# Antibody variants against a nucleoside 2-deoxyribosyltransferase-like protein

The target is a nucleoside 2-deoxyribosyltransferase-like protein: MNKYIEPLEEYSGENKAIFLAGGISNCPDWQAEIVELLKPNSLTILNPRRHNFPIHDPDASLKQIEWEHKHLRLAHTILFWFPQESICPIALYELGAWSMTDKPIFIGMHPNYPRRQDVEIQTKLVRPEIKIVYSLEELAKQILRT

The starting antibody Fv, numbered sequentially along each chain: VH: QVQLQESGPGLVKPSETLSLTCTVSGFSVSDYDNHWVRQAPGKGLEWLGVIDDDGDTTYNTPFTSRLTISVDTSKNQFSLKLSSVTAADTAVYYCAREKAGYFDHWGQGTLVTVSS VL: EIVLTQSPDFQSVTPKEKVTITCRASQSVKFYIHWYQQKPDQSPKLLIKHADDLESGIPSRFSGSGSGTDFTLTINSLEAEDAATYYCQQGLDLPLTFGQGTKLEIK

This is the structural model for those sequences.
């Protein structure tokens, strides 16, 4: 059975951890879709897209960013999804940073993602072993093949 | 090197309890979801239940009142008990390891006959 | 409970021909369809996982396709050793379920 961790819950070390990096603002909840695709498994899913963001906590953004930094480092794998609706500038920043490491990375995007060519070319130049996919189903299959 | 093997009595009397053990090697029983599946002679495969890597169980609906699946991590085994058996419970019983929704390894199967 | 219906139930086939077996699910199982081969007095053997992913060690004449509710197992150029019963299985939701089986015999 999968475990689901959102900010500010802590990863306990149970199961292999996958961090969901990608669009949160102004795009469909693809995180919910990938969670459903992975449902019959034993993974820990680290999802930075909170359903109960504490808008009245003045430190909420700092706590969120610190949580994300910690859990990107703790995750066994980082999964990137780039939707057609948003550039996802923070996800591009994270991809740039984490593609320069040995951490396992899976990359998917909608075929009409506006910066598709940039992600394809830049990834090939630094991590040519990564095969980019163009649907959440293909992305889920890549994760399960490990 | 991954291996599962069923063991237990091949003959069980009606109304008694069918008891089987699956001994696994090449992996820890606590690292995977482990299942019981049976096949009546000349019939198809029937899923009985699962014990997951946390020790939680789920049973197929017809068996919820009669089936118990348990694990012994110190012996690297998991077990099946099916109470109040009838001739309809005569089948080959398989243990199987699940990976990502499919069974990648199966035991050889053991025939259990329910007969007076 | 997700019901899987295979077609045909039985087929007598000439060696080297192409064989197609279908599996239809009563509701979407996404890509969580798996195919097994079972010979007499043997345990089932995994052929295809996640609809189209060929298991290591399985001959390339076996292939799978489909998503959602309709799935196909294909055997290109049937060999005599392929005479067996074939089962599809859904791994999306508990209780896990199997198709009723398709028995292939050699003419």

Every structure and effect described here comes from computational prediction rather than measurement.

## The loops around target P40 and K141

Problem: Heavy-chain K99 has no steady target contact, and its CDR-H3 neighbour A100 only grazes target P40, N41 and L144. What do the heavy-chain swaps K99N and A100V do?

Solution: Predicted binding is weaker, so the starting design remains the incumbent, the best so far. The variant cannot be placed reliably on the target, leaving no contacts to explain the loss.

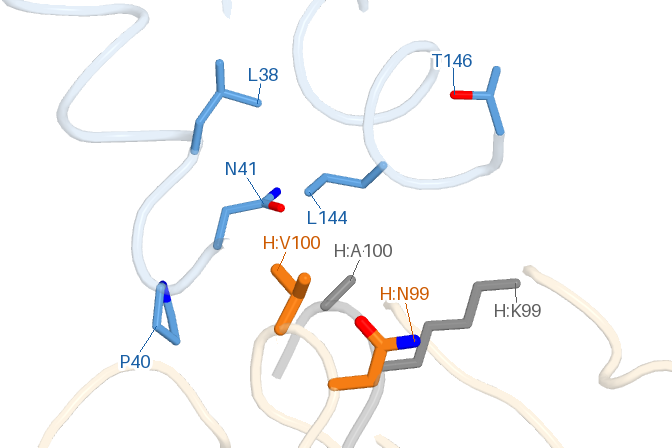
Heavy-chain K99N and A100V near target P40, N41 and L144, with old side chains gray, new ones orange and target residues blue. In every panel, a dashed line is a polar contact in that particular model; a bond that most other predictions lack is treated as absent in the text.

Problem: Heavy-chain D33 brushes target M1 and S42, while light-chain G91 brushes target P40. How does a variant with heavy-chain D33S and light-chain G91E fare?

Solution: The pair is expected to reduce affinity and is dropped. No dependable complex emerges. Glutamate may be hard to fit where glycine needs so little room, but either swap could be responsible.

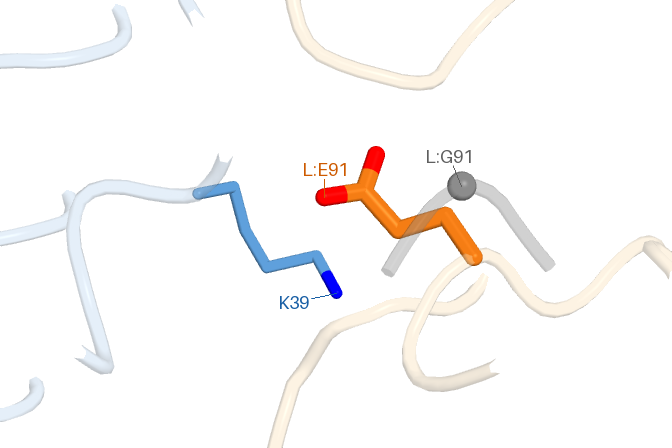
Light-chain G91E beside target K39.

Problem: Heavy-chain E98 lies at the edge of target P40, and light-chain D52 forms a salt bridge with target K141. What follows from heavy-chain E98D with light-chain D52S?

Solution: The incumbent stays, as modelled binding is weaker. The new contacts are uncertain, but neutral serine cannot form a salt bridge, which plausibly contributes.

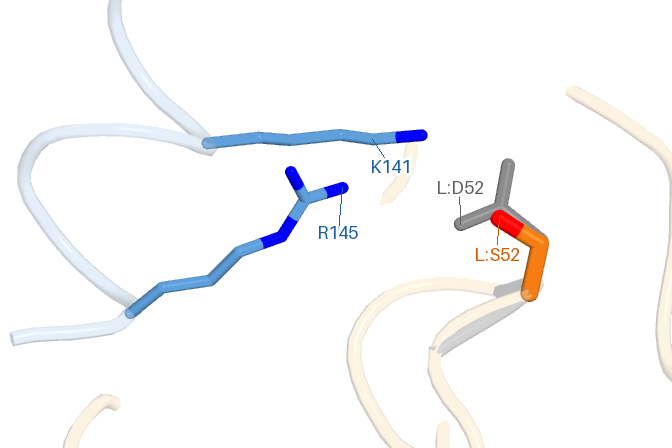
Light-chain D52S laid onto the incumbent's pose, with target K141 and R145.

Problem: Heavy-chain D53 makes glancing contact with target M1, N15 and S42, as heavy-chain A100 does with target P40, N41 and L144. How do heavy-chain D53Q and A100N compare?

Solution: Predicted binding is stronger, and both swaps pass into the new incumbent. Heavy-chain Q53 still only skims target N15 and S42, whereas heavy-chain N100 rests against target N41 and L144. Asparagine's extra reach may close a small gap, though the two swaps are not tested separately.

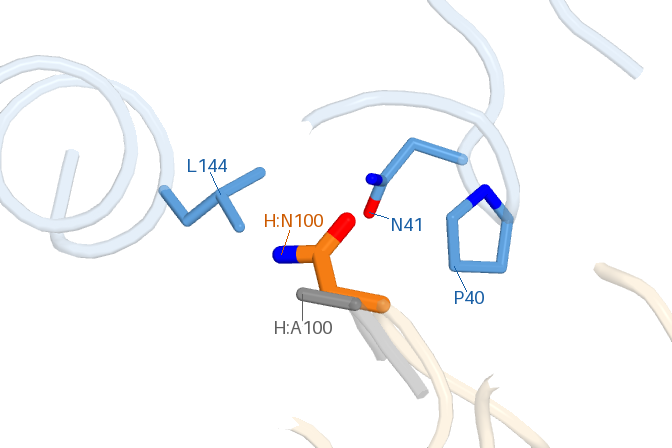
Heavy-chain A100N with target P40, N41 and L144.

## CDR-H3 and CDR-L1 at target L37 and L144

Problem: Light-chain Y32 lies against target L37, P40 and L144, with hydrogen bonds to target N41 and the L37 backbone. Heavy-chain N100 meets target N41 and L144. What happens with light-chain Y32F and heavy-chain N100A?

Solution: Binding is predicted to be far weaker, and neither swap is kept. The variant's placement is unreliable. Phenylalanine lacks tyrosine's hydrogen-bonding hydroxyl and alanine has less reach than asparagine, so both may loosen the hold around target N41.

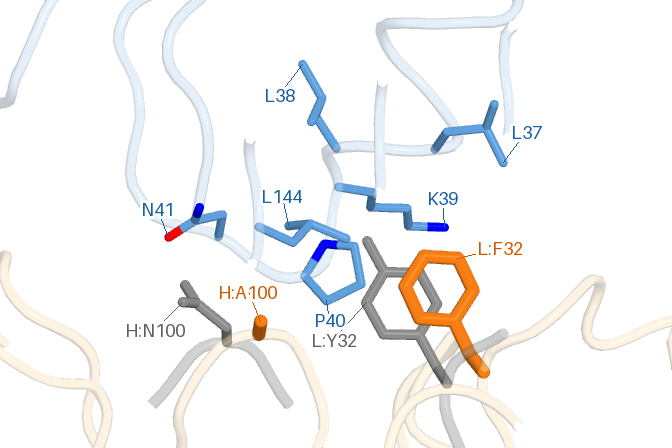
Light-chain Y32F and heavy-chain N100A with target L37, P40, N41 and L144.

Problem: In the incumbent, light-chain K30 leans on target L37 and hydrogen-bonds to the backbone of target E36. What if light-chain K30I accompanies heavy-chain N100V, which replaces the asparagine at target N41 and L144?

Solution: This is expected to reduce affinity greatly, so the incumbent holds. With no trustworthy complex, the reason is a guess: both swaps put branched, nonpolar side chains beside polar target groups.

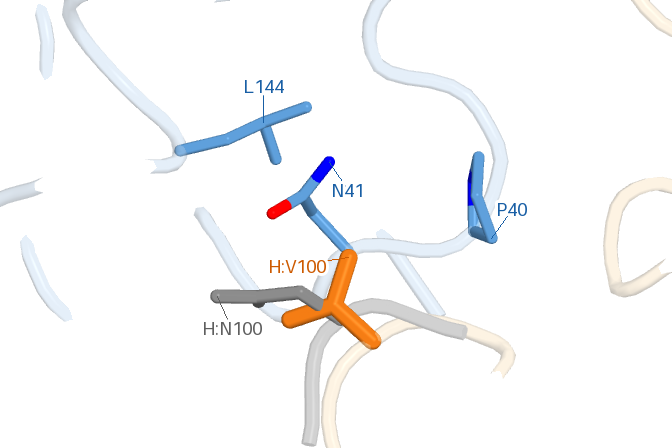
Heavy-chain N100V beside target P40, N41 and L144.

Problem: The ring of light-chain F31 sits against target E137, A140, K141 and L144, and heavy-chain N100 also touches that leucine. How does light-chain F31Q with heavy-chain N100H perform?

Solution: Computed binding is much weaker, and the variant is set aside. Its contacts are unresolved. Glutamine gives up a broad nonpolar face, and histidine may fit less well than asparagine.

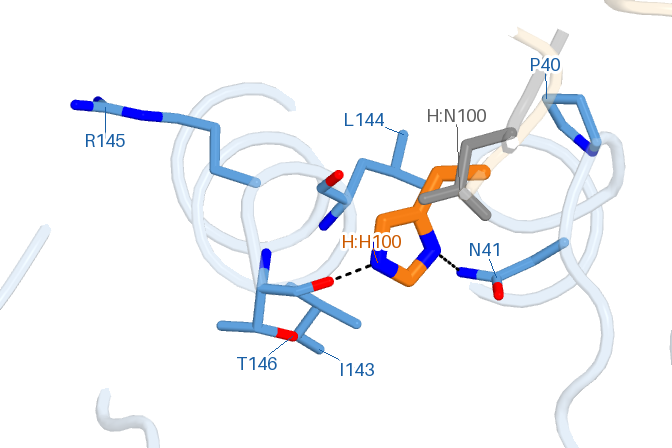
Heavy-chain N100H with target P40, N41, L144 and R145.

## The light-chain loops on the target helices

Problem: Light-chain L92 rests on target P40, while light-chain F31 covers the target helix from E137 to L144. What is the effect of light-chain F31Y and L92Y?

Solution: A large loss of affinity is predicted, and the incumbent is unchanged. No clear arrangement emerges. A hydroxyl is costly to bury without a partner, which could matter at either position.

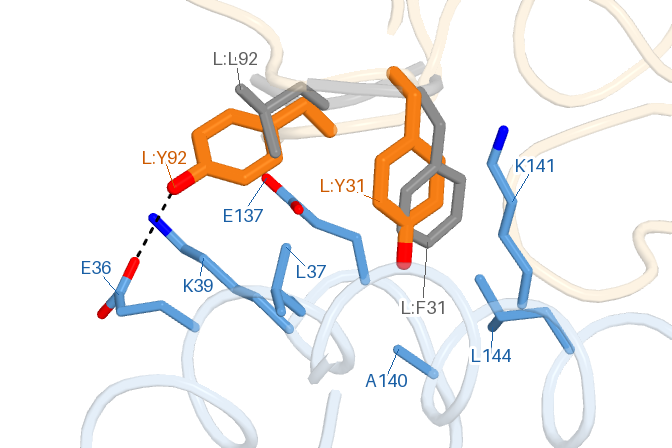
Light-chain F31Y and L92Y with target E36, L37, K39, E137, K141 and L144.

Problem: Heavy-chain D52 has only faint contact with target M1. What if heavy-chain D52T is the partner for light-chain F31Y, on that same target helix?

Solution: Predicted binding is again far weaker, and both swaps are discarded. The complex is uncertain, but the shared swap casts suspicion on the tyrosine, whose hydroxyl may not suit the surface around target A140.

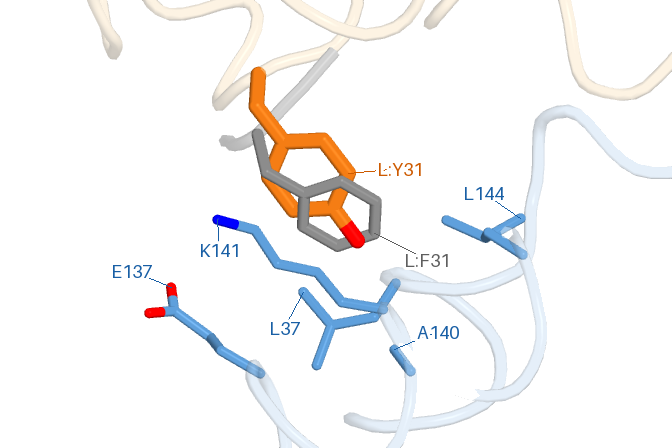
Light-chain F31Y among target L37, E137, A140, K141 and L144.

Problem: Light-chain F31 and Y32 both touch target L144, and the tyrosine also holds target L37, P40 and N41. What do light-chain F31W and Y32L do?

Solution: They are expected to reduce affinity sharply and are not carried forward. The new contacts cannot be read reliably. Tryptophan may be too bulky, while leucine supplies neither tyrosine's ring nor its hydroxyl.

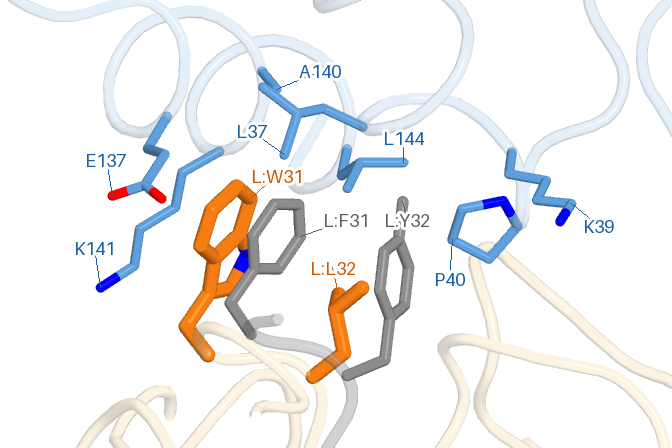
Light-chain F31W and Y32L with target L37, P40, A140, K141 and L144.

Problem: The same two aromatic residues, spanning the target helices at L37 and L144, can be trimmed while keeping their nonpolar character. How do light-chain F31L and Y32F fare?

Solution: The incumbent stays, because modelled binding is far weaker. This variant also lacks a dependable placement. Both variants carrying light-chain Y32F do poorly, which suggests that the hydroxyl matters without isolating its role.

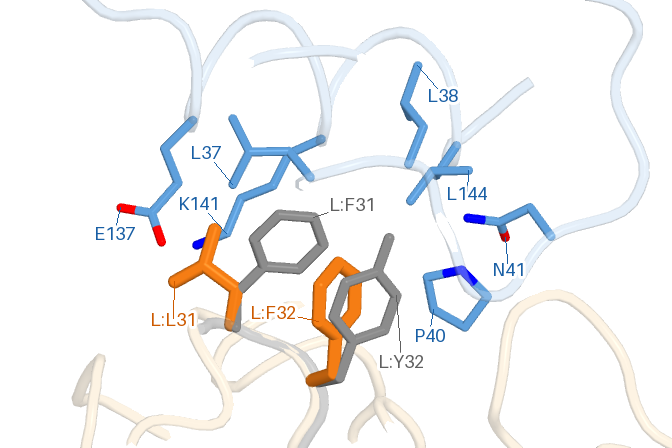
Light-chain F31L and Y32F laid onto the incumbent's pose, with target L37, P40, N41, K141 and L144.

Problem: Light-chain D52 now has salt bridges to target K141 and R145, on the helix that light-chain F31 contacts. What comes of light-chain D52E with F31Y?

Solution: Much weaker binding is predicted, so the pair is dropped. Its geometry is unclear. Glutamate keeps the charge and might misplace it, but light-chain F31Y could account for the whole loss.

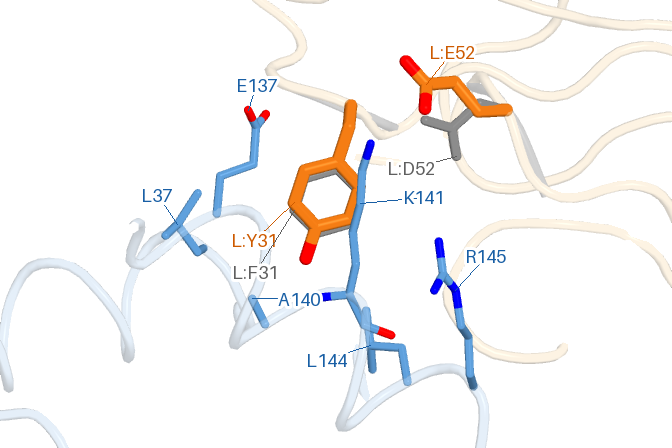
Light-chain F31Y and D52E laid onto the incumbent's pose, with target E137, K141, L144 and R145.

Problem: Light-chain D52A shortens the partner of target K141 and R145, and light-chain L92V shortens the residue on target P40. How does this variant compare?

Solution: Expected affinity falls steeply, and the incumbent remains. No reliable complex shows why, though alanine cannot keep the salt bridges and valine may lose some packing.

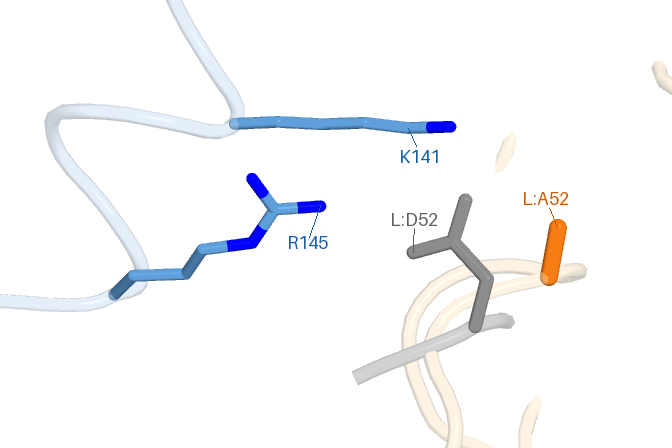
Light-chain D52A beside target K141 and R145.

Problem: Light-chain A51 makes no consistent target contact, and light-chain L92 touches target P40. What happens with light-chain A51E and L92F?

Solution: The pair is expected to enhance affinity greatly, and this variant becomes the incumbent. Light-chain E51 forms a salt bridge with target K141, despite lying near the like charge of target E137. Light-chain F92 settles against target E36 and K39. The added charge pair and the ring's broad surface could each help.

Together they apparently outweigh the lost salt bridge from heavy-chain D54 to target K3, and the lost hydrogen bonds from light-chain K30 and S67 to the target's E36 backbone and E137, respectively.

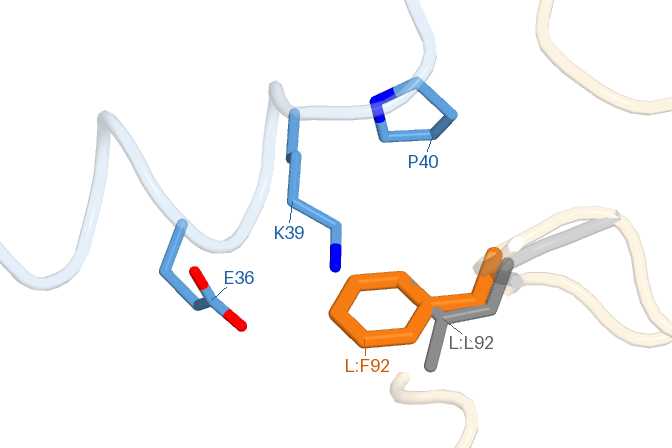
Light-chain L92F with target E36, K39 and P40.

## CDR-L1 near target E137

Problem: Light-chain F31 now contacts target L37, E137, A140, K141 and L144, while heavy-chain E98 just reaches target P40. What do light-chain F31V and heavy-chain E98G do?

Solution: Predicted binding is far weaker, and neither swap is kept. Light-chain V31 reaches only target E137 and K141, and heavy-chain G98 has no steady contact. Heavy-chain N100 gains a hydrogen bond to target N41, but heavy-chain Q53 loses one to target S42, and light-chain D53 loses its salt bridge with target R145. The missing nonpolar contact with target L37, A140 and L144 is a likely cause, although glycine may also loosen CDR-H3.

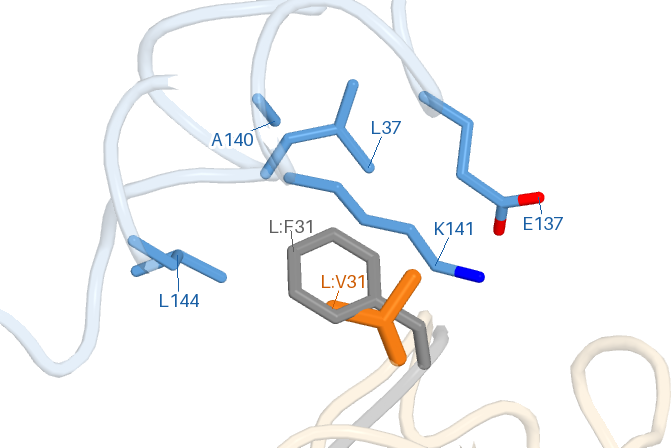
Light-chain F31V among target L37, E137, A140, K141 and L144.

Problem: Light-chain K30 lies along target L37, and light-chain D93 forms a salt bridge with target K39. How do light-chain K30R and D93N fare?

Solution: They are expected to reduce affinity, so the incumbent stands. Light-chain R30 keeps the contact with target L37 and adds salt bridges to target E33 and E137, while light-chain N93 hydrogen-bonds to target K39. Light-chain E51 is also no longer close to target E137. These mostly favorable changes do not readily explain the result. Perhaps the charge pair at target K39 is worth more than the new ones.

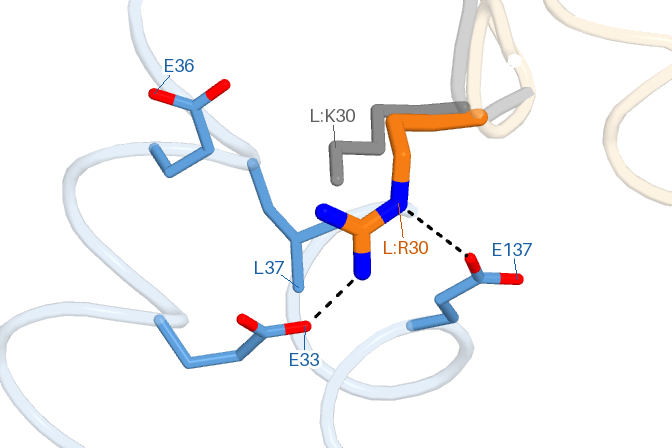
Light-chain K30R with target E33, E36, L37 and E137.

## The whole interface

The best variant overall carries heavy-chain D53Q and A100N with light-chain A51E and L92F. Its predicted binding is far stronger than the starting design's, and its interface is modelled with moderate confidence.

Its sequence: VH: QVQLQESGPGLVKPSETLSLTCTVSGFSVSDYDNHWVRQAPGKGLEWLGVIDQDGDTTYNTPFTSRLTISVDTSKNQFSLKLSSVTAADTAVYYCAREKNGYFDHWGQGTLVTVSS VL: EIVLTQSPDFQSVTPKEKVTITCRASQSVKFYIHWYQQKPDQSPKLLIKHEDDLESGIPSRFSGSGSGTDFTLTINSLEAEDAATYYCQQGFDLPLTFGQGTKLEIK

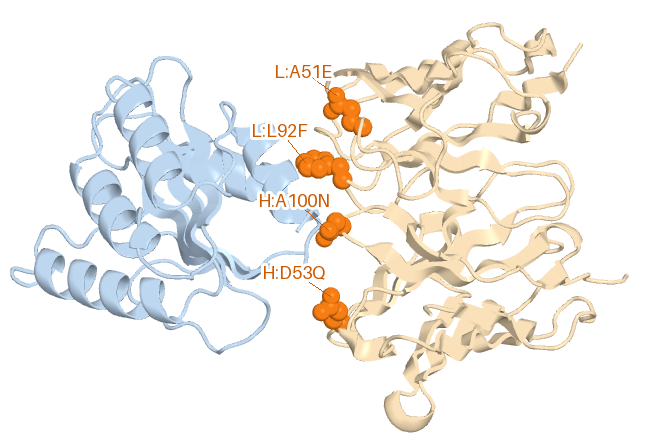
The final complex, with the target pale blue, the binder pale orange and side chains that differ from the start as orange spheres.

The predictions favor an interface carried mainly by the light chain, although paired swaps make each positional preference an inference. At its centre, light-chain F31 and Y32 cover the nonpolar patch around target L37 and L144, and the tyrosine adds hydrogen bonds to target N41 and the L37 backbone.

Around those rings, the predictions favor acids facing the target's basic residues: light-chain E51, D52 and D53 at target K141 and R145, and light-chain D93 at target K39. A phenyl ring at light-chain position 92 suits target E36 and K39, while amides at heavy-chain positions 53 and 100 suit the target loop bearing N41 and S42.

The changes to avoid are resizing light-chain F31 or making it polar, removing the hydroxyl of light-chain Y32, neutralizing light-chain D52 or D93, and replacing heavy-chain N100 with alanine, valine or histidine. Every variant containing one of these is predicted to bind more weakly than its incumbent.